Substitutions in a nanobody directed at a hemolysin secretion protein

The target is a ShlB/FhaC/HecB family hemolysin secretion/activation protein from Enterobacterales.

Target sequence: MPRSKFRRFSASASWFYPMTSTVYWLTAAWGQTTPDRLYASEQLSVGGQYSVRGLKEQYLSGNRGGYWRNELTWQWMTVPGVGAFSATGALDTGHVMRQKGITDGGTLTGASVGLELTGRRLSQALTLGMPLSYPDRLSPDKHVVYWQATVSL

Starting nanobody, numbered sequentially along the chain: QVQLVESGGGSVQAGGSLRLSCAASGKTSEIKQYGWFRQAPGKEREGVAALLPQFGVPYYADSVKGRFTVSLDNAKNTVYLQMNSLKPEDTALYYCAAANYLNVEVLDADYYLYWGQGTQVTVSA

Predicted complex (target, then binder):
């Protein structure tokens, strides 16, 4: 039975690297480990838009693991005072350590491409993703589409 | 939805130091970059320093590199600009700015969405 009080250690690192006047690389990694058994709500999850893009769901969960996200963004049109239009390619990978009685674990790798409008009052993003690698026991969707919109007034 | 209020400006002699503060309020969790800009009389506004909160990585204009330091206190949602070894050329109205998206040109004022009212810095010879 997981304990209601637990010790959990996590770390993250990220880097923003402007390559040209219109292209940047953004890379980030996050990881978690623990000596304790966690409730499902406190376990790390891998898969999905916020960990490994190209995977529709959080297919892997467990106590130990992490993910590494990479984005290459091209800001192909910018309207001063209004915002930017950009295209982003992503390549992400994540891992959950196998733990007998808890999770079989595994590695997910996915990719995506997307178009973004980011402005002062309106932001939109449309992303098409696909899984590149996953454990044989999983049957992820071959494609995923994300659409997000934010209005700030 | 984000308000920025600068403080800490004033007059100093050349070689002196000042620390500017920029208190952010509102939807501060959406802020992806902060910038410090300045505008001297008769000149165009120029970027001085920028900070990307997610990465903790500062950027500086060549004219201030090594003399100015930008930092962020996440608990107070306050961005600081520590200005050391001030020169008369640093005399300007200093602005704090923010944006809810990243931009490669982090010191380009056109890509900042939210602006403070400015605080005057005067450096006498």
């Amino acid at each position: 039975m997981p304990r209601s009080k637990f010790r959990r250690f996590s770390a993250s690192a990220s880097w923003f690297y402007p390559m040209t006047s219109t292209v940047y690389w953004l890379t980030a990694a996050w990881g978690q480990t623990t000596p304790d058994r966690l409730y499902a709500s406190e376990q790390l999850s891998v898969g999905g838009q916020y960990s490994v893009r190209g995977l529709k769901e959080q297919y892997l969960s467990g106590n130990r693991g992490g993910y590494w996200r990479n984005e290459l963004t091209w800001q192909w049109m910018t309207v001063p005072g209004v915002g930017a239009f950009s295209a982003t390619g992503a390549l992400d990978t994540g891992h959950v350590m196998r733990q007998k009685g808890i999770t079989d674990g595994g590695t997910l790798t996915g990719a995506s491409v997307g178009l973004e409008l980011t402005g002062r009052r309106l932001s939109q993003a449309l992303t098409l993703g696909m899984p590149l690698s996953y454990p044989d026991r999983l049957s992820p969707d071959k494609h995923v589409v994300y659409w997000q919109a934010t209005v700030s007034l | 939805q984000v308000q920025l209020v600068e403080s800490g400006g004033g007059s100093v002699q050349a070689g002196g130091s000042l620390r500017l503060s920029c208190a952010a309020s509102g939807k501060t969790s959406e802020i992806k970059q902060y910038g410090w800009f300045r505008q001297a009389p008769g000149k165009e506004r120029e970027g001085v320093a920028a900070l990307l909160p997610q990465f903790g990585v500062p950027y500086y204009a060549d004219s201030v590199k090594g003399r100015f330091t930008v930092s962020l206190d996440n608990a107070k949602n306050t961005v600081y600009l520590q200005m050391n070894s001030l020169k008369p050329e640093d005399t300007a109205l200093y602005y704090c700015a923010a944006a809810n998206y990243l931009n490669v040109e982090v010191l380009d004022a056109d890509y900042y969405l939210y602006w403070g009212q400015g605080t005057q810095v005067t450096v006498s010879a």

Nothing here has been assayed, and every structure and effect on binding is a model's prediction.

The first variant carries N100H and E105Y in the binder's CDR3. Neither original residue has known contacts, because the starting nanobody cannot be placed reliably on the target. When the pair is introduced, predicted binding declines. The variant's placement is also uncertain, so contacts cannot explain the loss. The parent sequence, meaning the best design so far, stays unchanged.

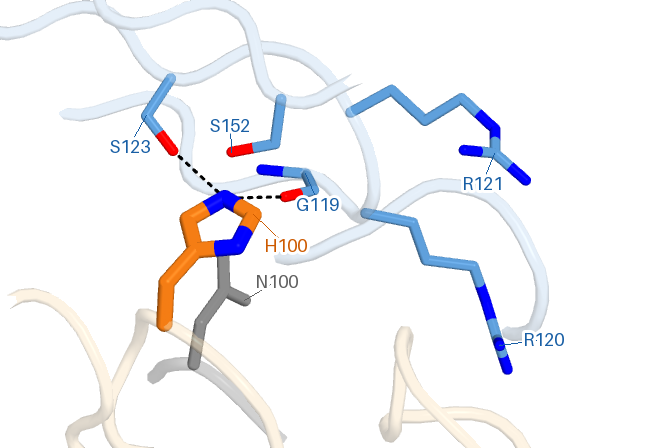
N100H near target G119, R120 and R121, with the old side chain in gray, the new one in orange and target residues in blue. Throughout, dashed lines are the polar contacts of just the one model drawn; a bond that most other predictions lack is treated as absent in the text.

The next variant combines L52N in CDR2 with L102I and Y111D in CDR3, again at positions without known partners. With these substitutions, the binder is predicted to grip the target less well. Two large hydrophobic side chains become polar, but with no dependable complex the cause remains open. None is kept.

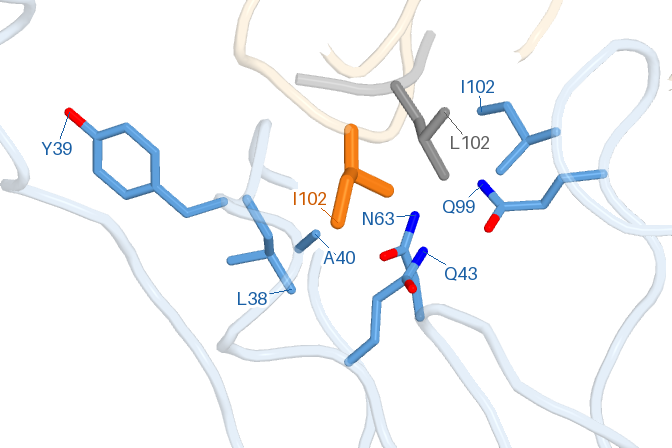
L102I near target L38, Y39, A40 and Q43, with the old binder superimposed on the new pose.

L102W and E105L enlarge one unplaced CDR3 side chain and remove the charge from another. The predicted effect on affinity is detrimental. The added hydrophobic surface yields no well-defined binding mode, and both are discarded.

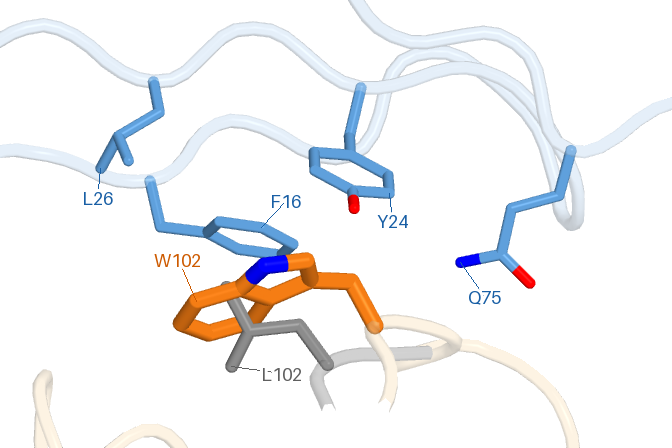
L102W with target F16, Y24, L26 and Q75.

N103H and E105D replace an amide with an imidazole ring and shorten an acidic side chain, also where contacts are unknown. One would expect this variant to bind about as tightly as the parent sequence. Its position on the target remains unresolved, and it is not adopted.

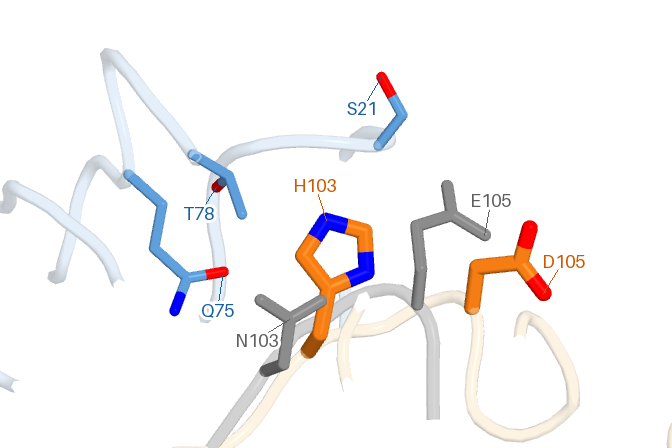
N103H and E105D with target S21, Q75 and T78.

E105V alone exchanges the same unplaced glutamate for a small branched residue. When it is introduced, the modelled complex is essentially no stronger or weaker. Removing this charge does not settle the binder onto the target, and the starting sequence remains the parent.

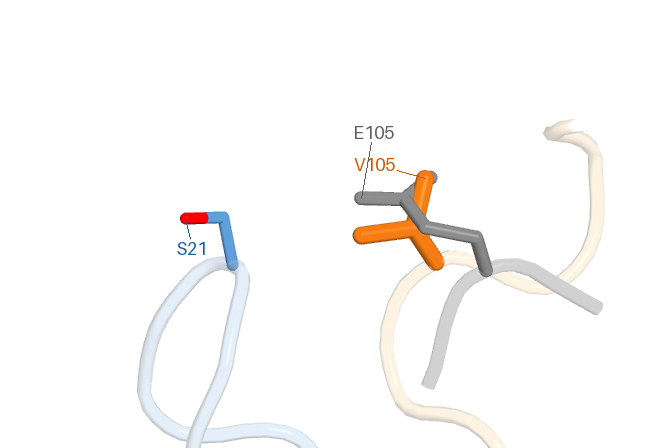
E105V with target S21.

A99N, V104A and E105D alter three CDR3 residues that have no established contacts. When they enter the parent sequence, predicted binding improves greatly, and a well-defined complex appears. Binder A104 nestles against target T22, V23 and Y24, and its backbone hydrogen-bonds to target Q75. Binder D105 rests on target S21, while N99 makes no consistent contact. A small residue at 104 may let the loop approach closely enough for that backbone bond, although the three substitutions cannot be credited separately. All are carried forward.

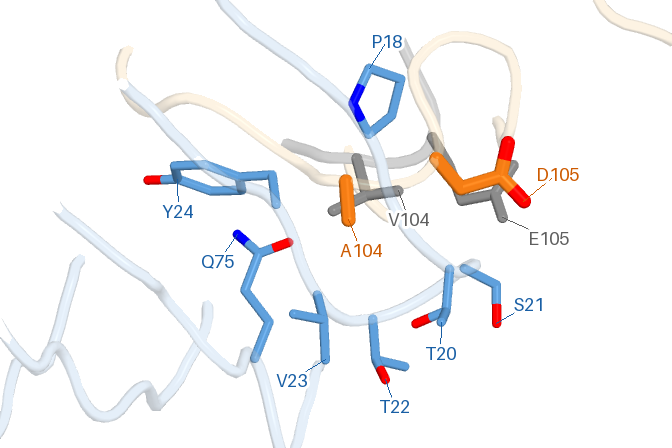
V104A and E105D with target S21, T22, V23, Y24 and Q75.

L102Y changes a leucine that lies against target F16 and Y24 and forms a backbone hydrogen bond to target Q75. With tyrosine, the binder is expected to hold the target about equally well. The ring preserves these contacts and also reaches target L26. This hydrophobic patch seems to accept either side chain without rewarding the extra reach, so leucine stays.

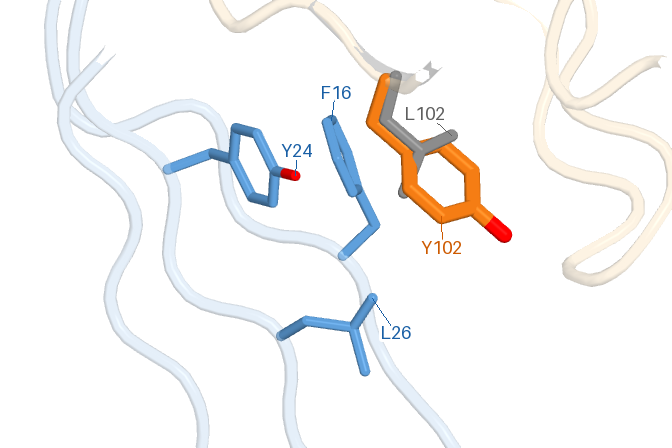
L102Y with target F16, Y24 and L26.

A104Y, D105Q and L113S come next. Binder A104 sits against target residues 22 to 24, D105 touches target S21, and L113 covers target G81, V82, G119 and R120. The predicted effect on affinity is strongly detrimental, and the complex is no longer well defined. Tyrosine may be too bulky for the alanine's site, and serine offers little of leucine's nonpolar surface. Either could contribute, as could the change at 105, and all are rejected.

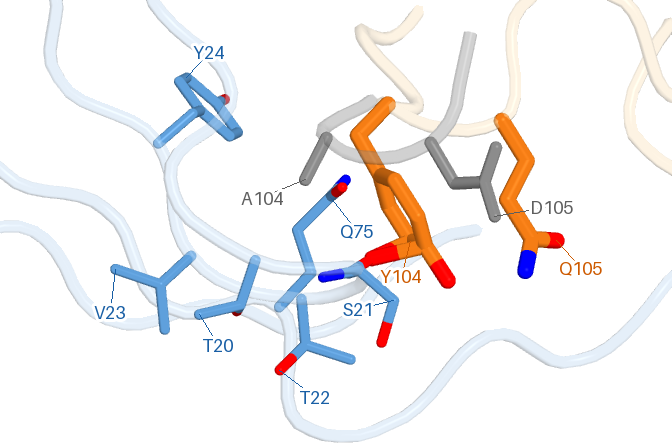
A104Y and D105Q with target S21, T22, V23, Y24 and Q75.

Y114D replaces a tyrosine that leans on target R120 and hydrogen-bonds to its backbone. One would expect the variant to bind roughly as tightly as its parent. The aspartate forms a salt bridge with target R120, and binder K27 gains a contact with target L153. These gains apparently just offset the lost packing and hydrogen bond. Tyrosine is retained.

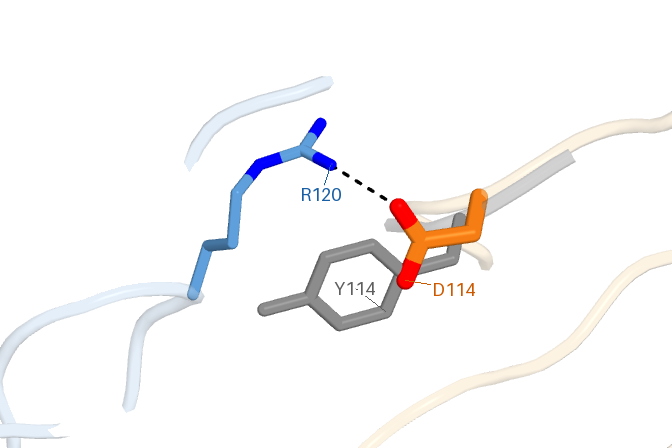
Y114D with target R120.

A104P alters only the alanine that contacts target T22, V23 and Y24 and bonds to Q75 through its backbone. When proline is introduced, the predicted complex is much weaker and loses its clear geometry. Proline restricts backbone angles and has no amide hydrogen to donate, so it probably disrupts the loop's close fit. Alanine stays.

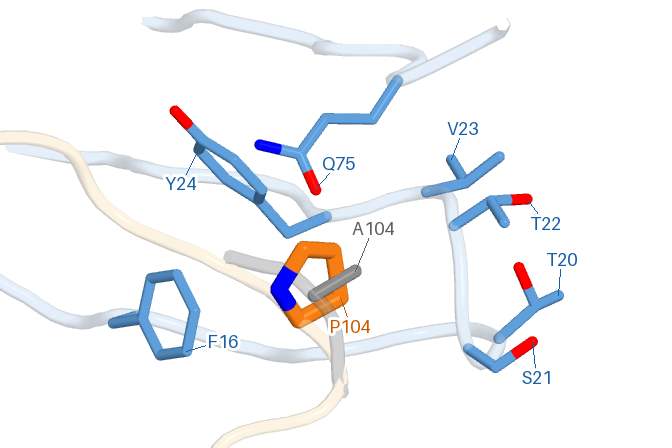
A104P with target T22, V23, Y24 and Q75.

D110N, L113E and Y114R change the end of CDR3, where D110 touches target P80, L113 covers the patch around target G81 and V82, and Y114 engages target R120. When they are introduced, computed binding declines. Binder N110 has no steady partner, E113 only grazes target G83 and R120, and R114 brings its positive charge close to target R120. Hydrogen bonds from binder N100 and Y111 to the backbones of target G119 and S21, respectively, also vanish. Lost packing and charge repulsion are both plausible causes, and the set is dropped.

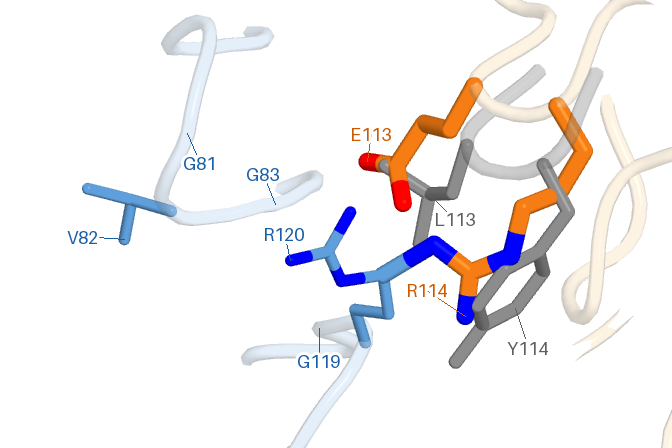
L113E and Y114R with target G81, V82, G83, G119 and R120.

The next variant pairs V57M in CDR2 with Y111V in CDR3. Binder V57 has no lasting contact, whereas Y111 touches target Q75 and T78 and hydrogen-bonds to the backbone of target S21. With this pair, the binder is predicted to grip better. M57 reaches target W15, V111 keeps only the contact with target T78, and binder N103 now meets target Q75. Flexible methionine suits an aromatic surface, and the smaller valine may leave room for residue 103, but their shares of the gain are unknown. Both join the parent sequence.

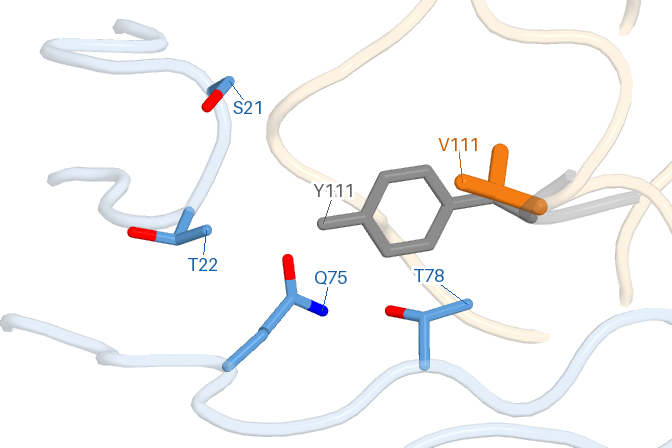
Y111V with target S21, T22, Q75 and T78.

D105Y and L113V replace the aspartate beside target S21 and the leucine that now lies on target G81, V82 and R120. The expected effect on affinity is severely detrimental. Y105 still touches target S21, but V113 merely brushes target G81 and R120, and binder N103 loses target Q75. Valine is probably too short to cover the patch, though the tyrosine may share responsibility. Neither is kept.

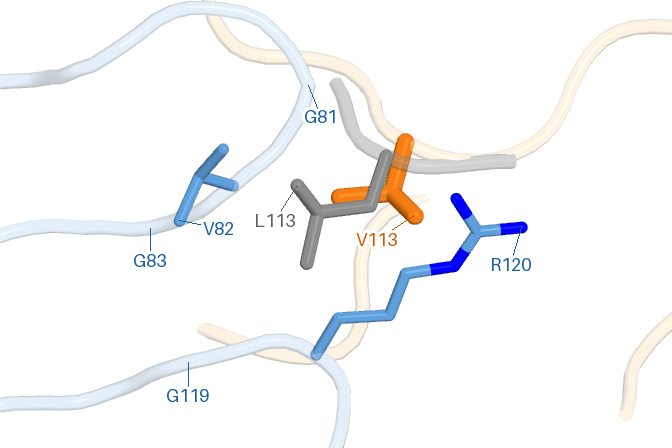
L113V with target G81, V82, G83, G119 and R120.

N103Q lengthens by one methylene the side chain that rests on target Q75. One would expect this variant to bind more weakly than the parent sequence. Yet Q103 keeps the contact and adds a hydrogen bond to target Q75, so the contacts do not explain the decline. An extra hydrogen bond is no guarantee of improvement, and asparagine remains.

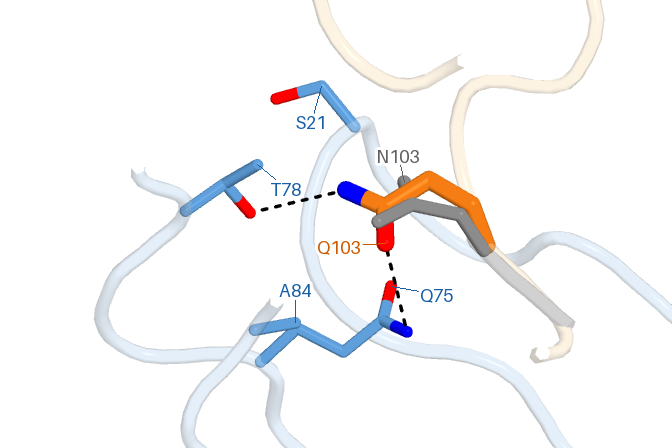
N103Q with target S21, Q75, T78 and A84.

F55Y and L113D involve two separate patches. Binder F55, in CDR2, lies across target S14, W15, F16 and L26, while L113 contacts target G81, V82 and R120. When both are introduced, the modelled complex is weaker. Y55 keeps all of phenylalanine's partners, but D113 retains only target R120. Binder D110 also loses target P80, although N103 gains a hydrogen bond to target T78. The lost nonpolar contact at 113 is the likelier cause, and the pair is set aside.

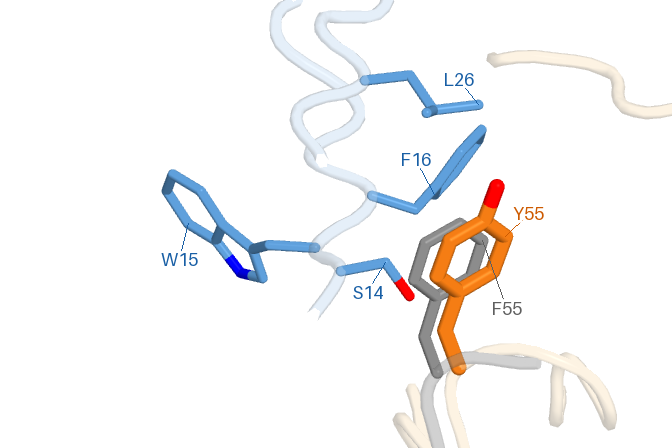
F55Y with target S14, W15, F16 and L26.

L102I and A104L change the two residues whose backbones bond to target Q75. L102 also touches target F16 and Y24, and A104 target residues 22 to 24. When the pair enters the parent sequence, predicted binding falls sharply. I102 keeps the leucine's contacts, but L104 shifts to target F16, P18 and S21, trading the bond to Q75 for a backbone bond with S21. Some new contacts form elsewhere, yet binder F55 and M57 both lose target W15, and binder E30 loses its hydrogen bond to target S152. Leucine at 104 appears too large for the original site and may displace the binder. Both substitutions are rejected.

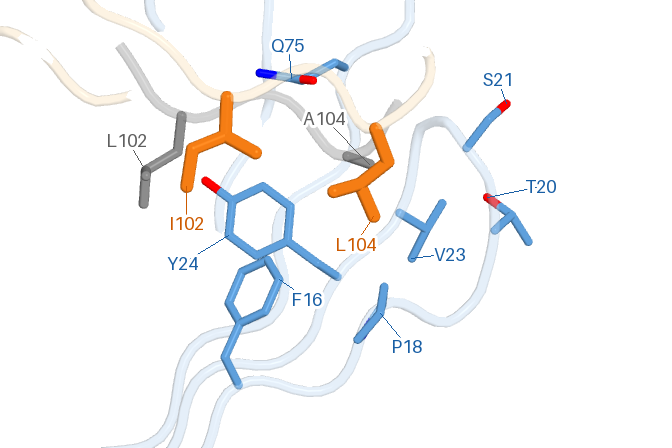
A104L and L102I with target F16, P18, S21, Y24 and Q75.

N103H, this time on its own, replaces the asparagine that touches target Q75. With histidine, the binder is predicted to grip more firmly. H103 lies against both target Q75 and T78 and hydrogen-bonds to T78. A flat, polar ring may span these residues better than either amide does. The same substitution, paired earlier with E105D, brought no gain, perhaps because the loop was not yet seated. It is now carried forward.

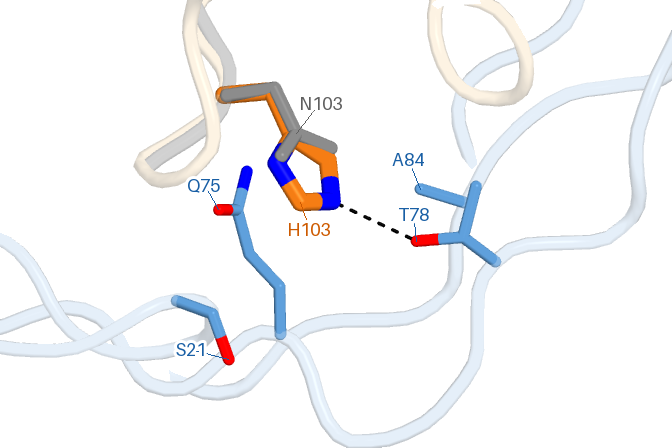
N103H with target S21, Q75, T78 and A84.

F55Y alone adds a hydroxyl to the ring that covers target S14, W15, F16 and L26. Little or no effect on affinity is expected. Y55 keeps the same partners, and binder V106 gains a contact with target F16. The ring seems to do the work, which supports the inference that L113D caused the earlier loss when paired with F55Y. Phenylalanine stays.

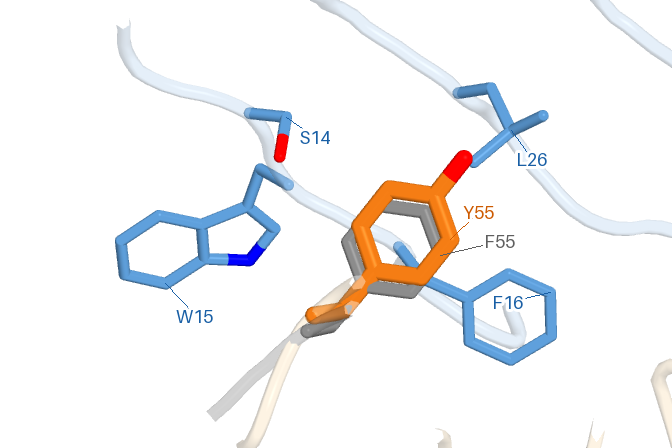
F55Y with target S14, W15, F16 and L26.

The best design carries V57M, A99N, N103H, V104A, E105D and Y111V. It forms a well-defined modelled complex and is predicted to bind far better than the starting nanobody.

Final sequence: QVQLVESGGGSVQAGGSLRLSCAASGKTSEIKQYGWFRQAPGKEREGVAALLPQFGMPYYADSVKGRFTVSLDNAKNTVYLQMNSLKPEDTALYYCAANNYLHADVLDADVYLYWGQGTQVTVSA

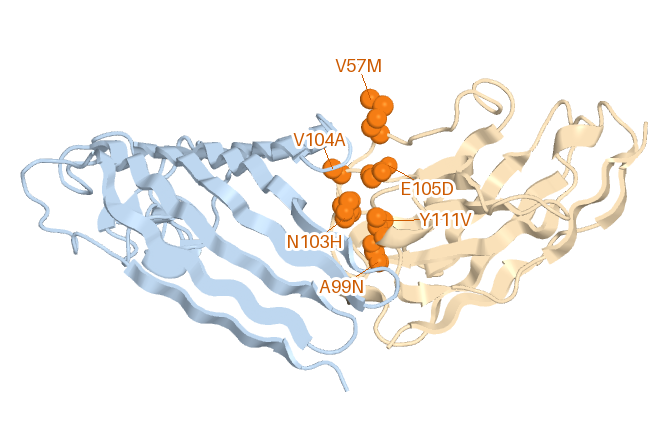
The final complex, with the target in pale blue, the binder in pale orange and side chains that differ from the start as orange spheres.

Against this target, the predictions favor a CDR3 that lies close to the strands bearing Y24 and Q75, with backbone hydrogen bonds to Q75 from binder positions 102 and 104. Alanine is preferred at 104, where proline and variants with bulky residues fare much worse. Position 102 accepts leucine or tyrosine against target F16 and Y24, and 103 does best with histidine spanning target Q75 and T78, while glutamine there is unfavorable.

On one flank, the predictions favor an aromatic ring at binder 55 over target W15, F16 and L26, with methionine at 57 beside W15, adopted together with valine at 111. On the other, they favor leucine at binder 113 over target G81, V82 and R120, since every variant with a shorter or polar residue there is worse, though none changes that position alone. Binder 114 can meet target R120 with tyrosine or aspartate, whereas a positive charge there is probably best avoided.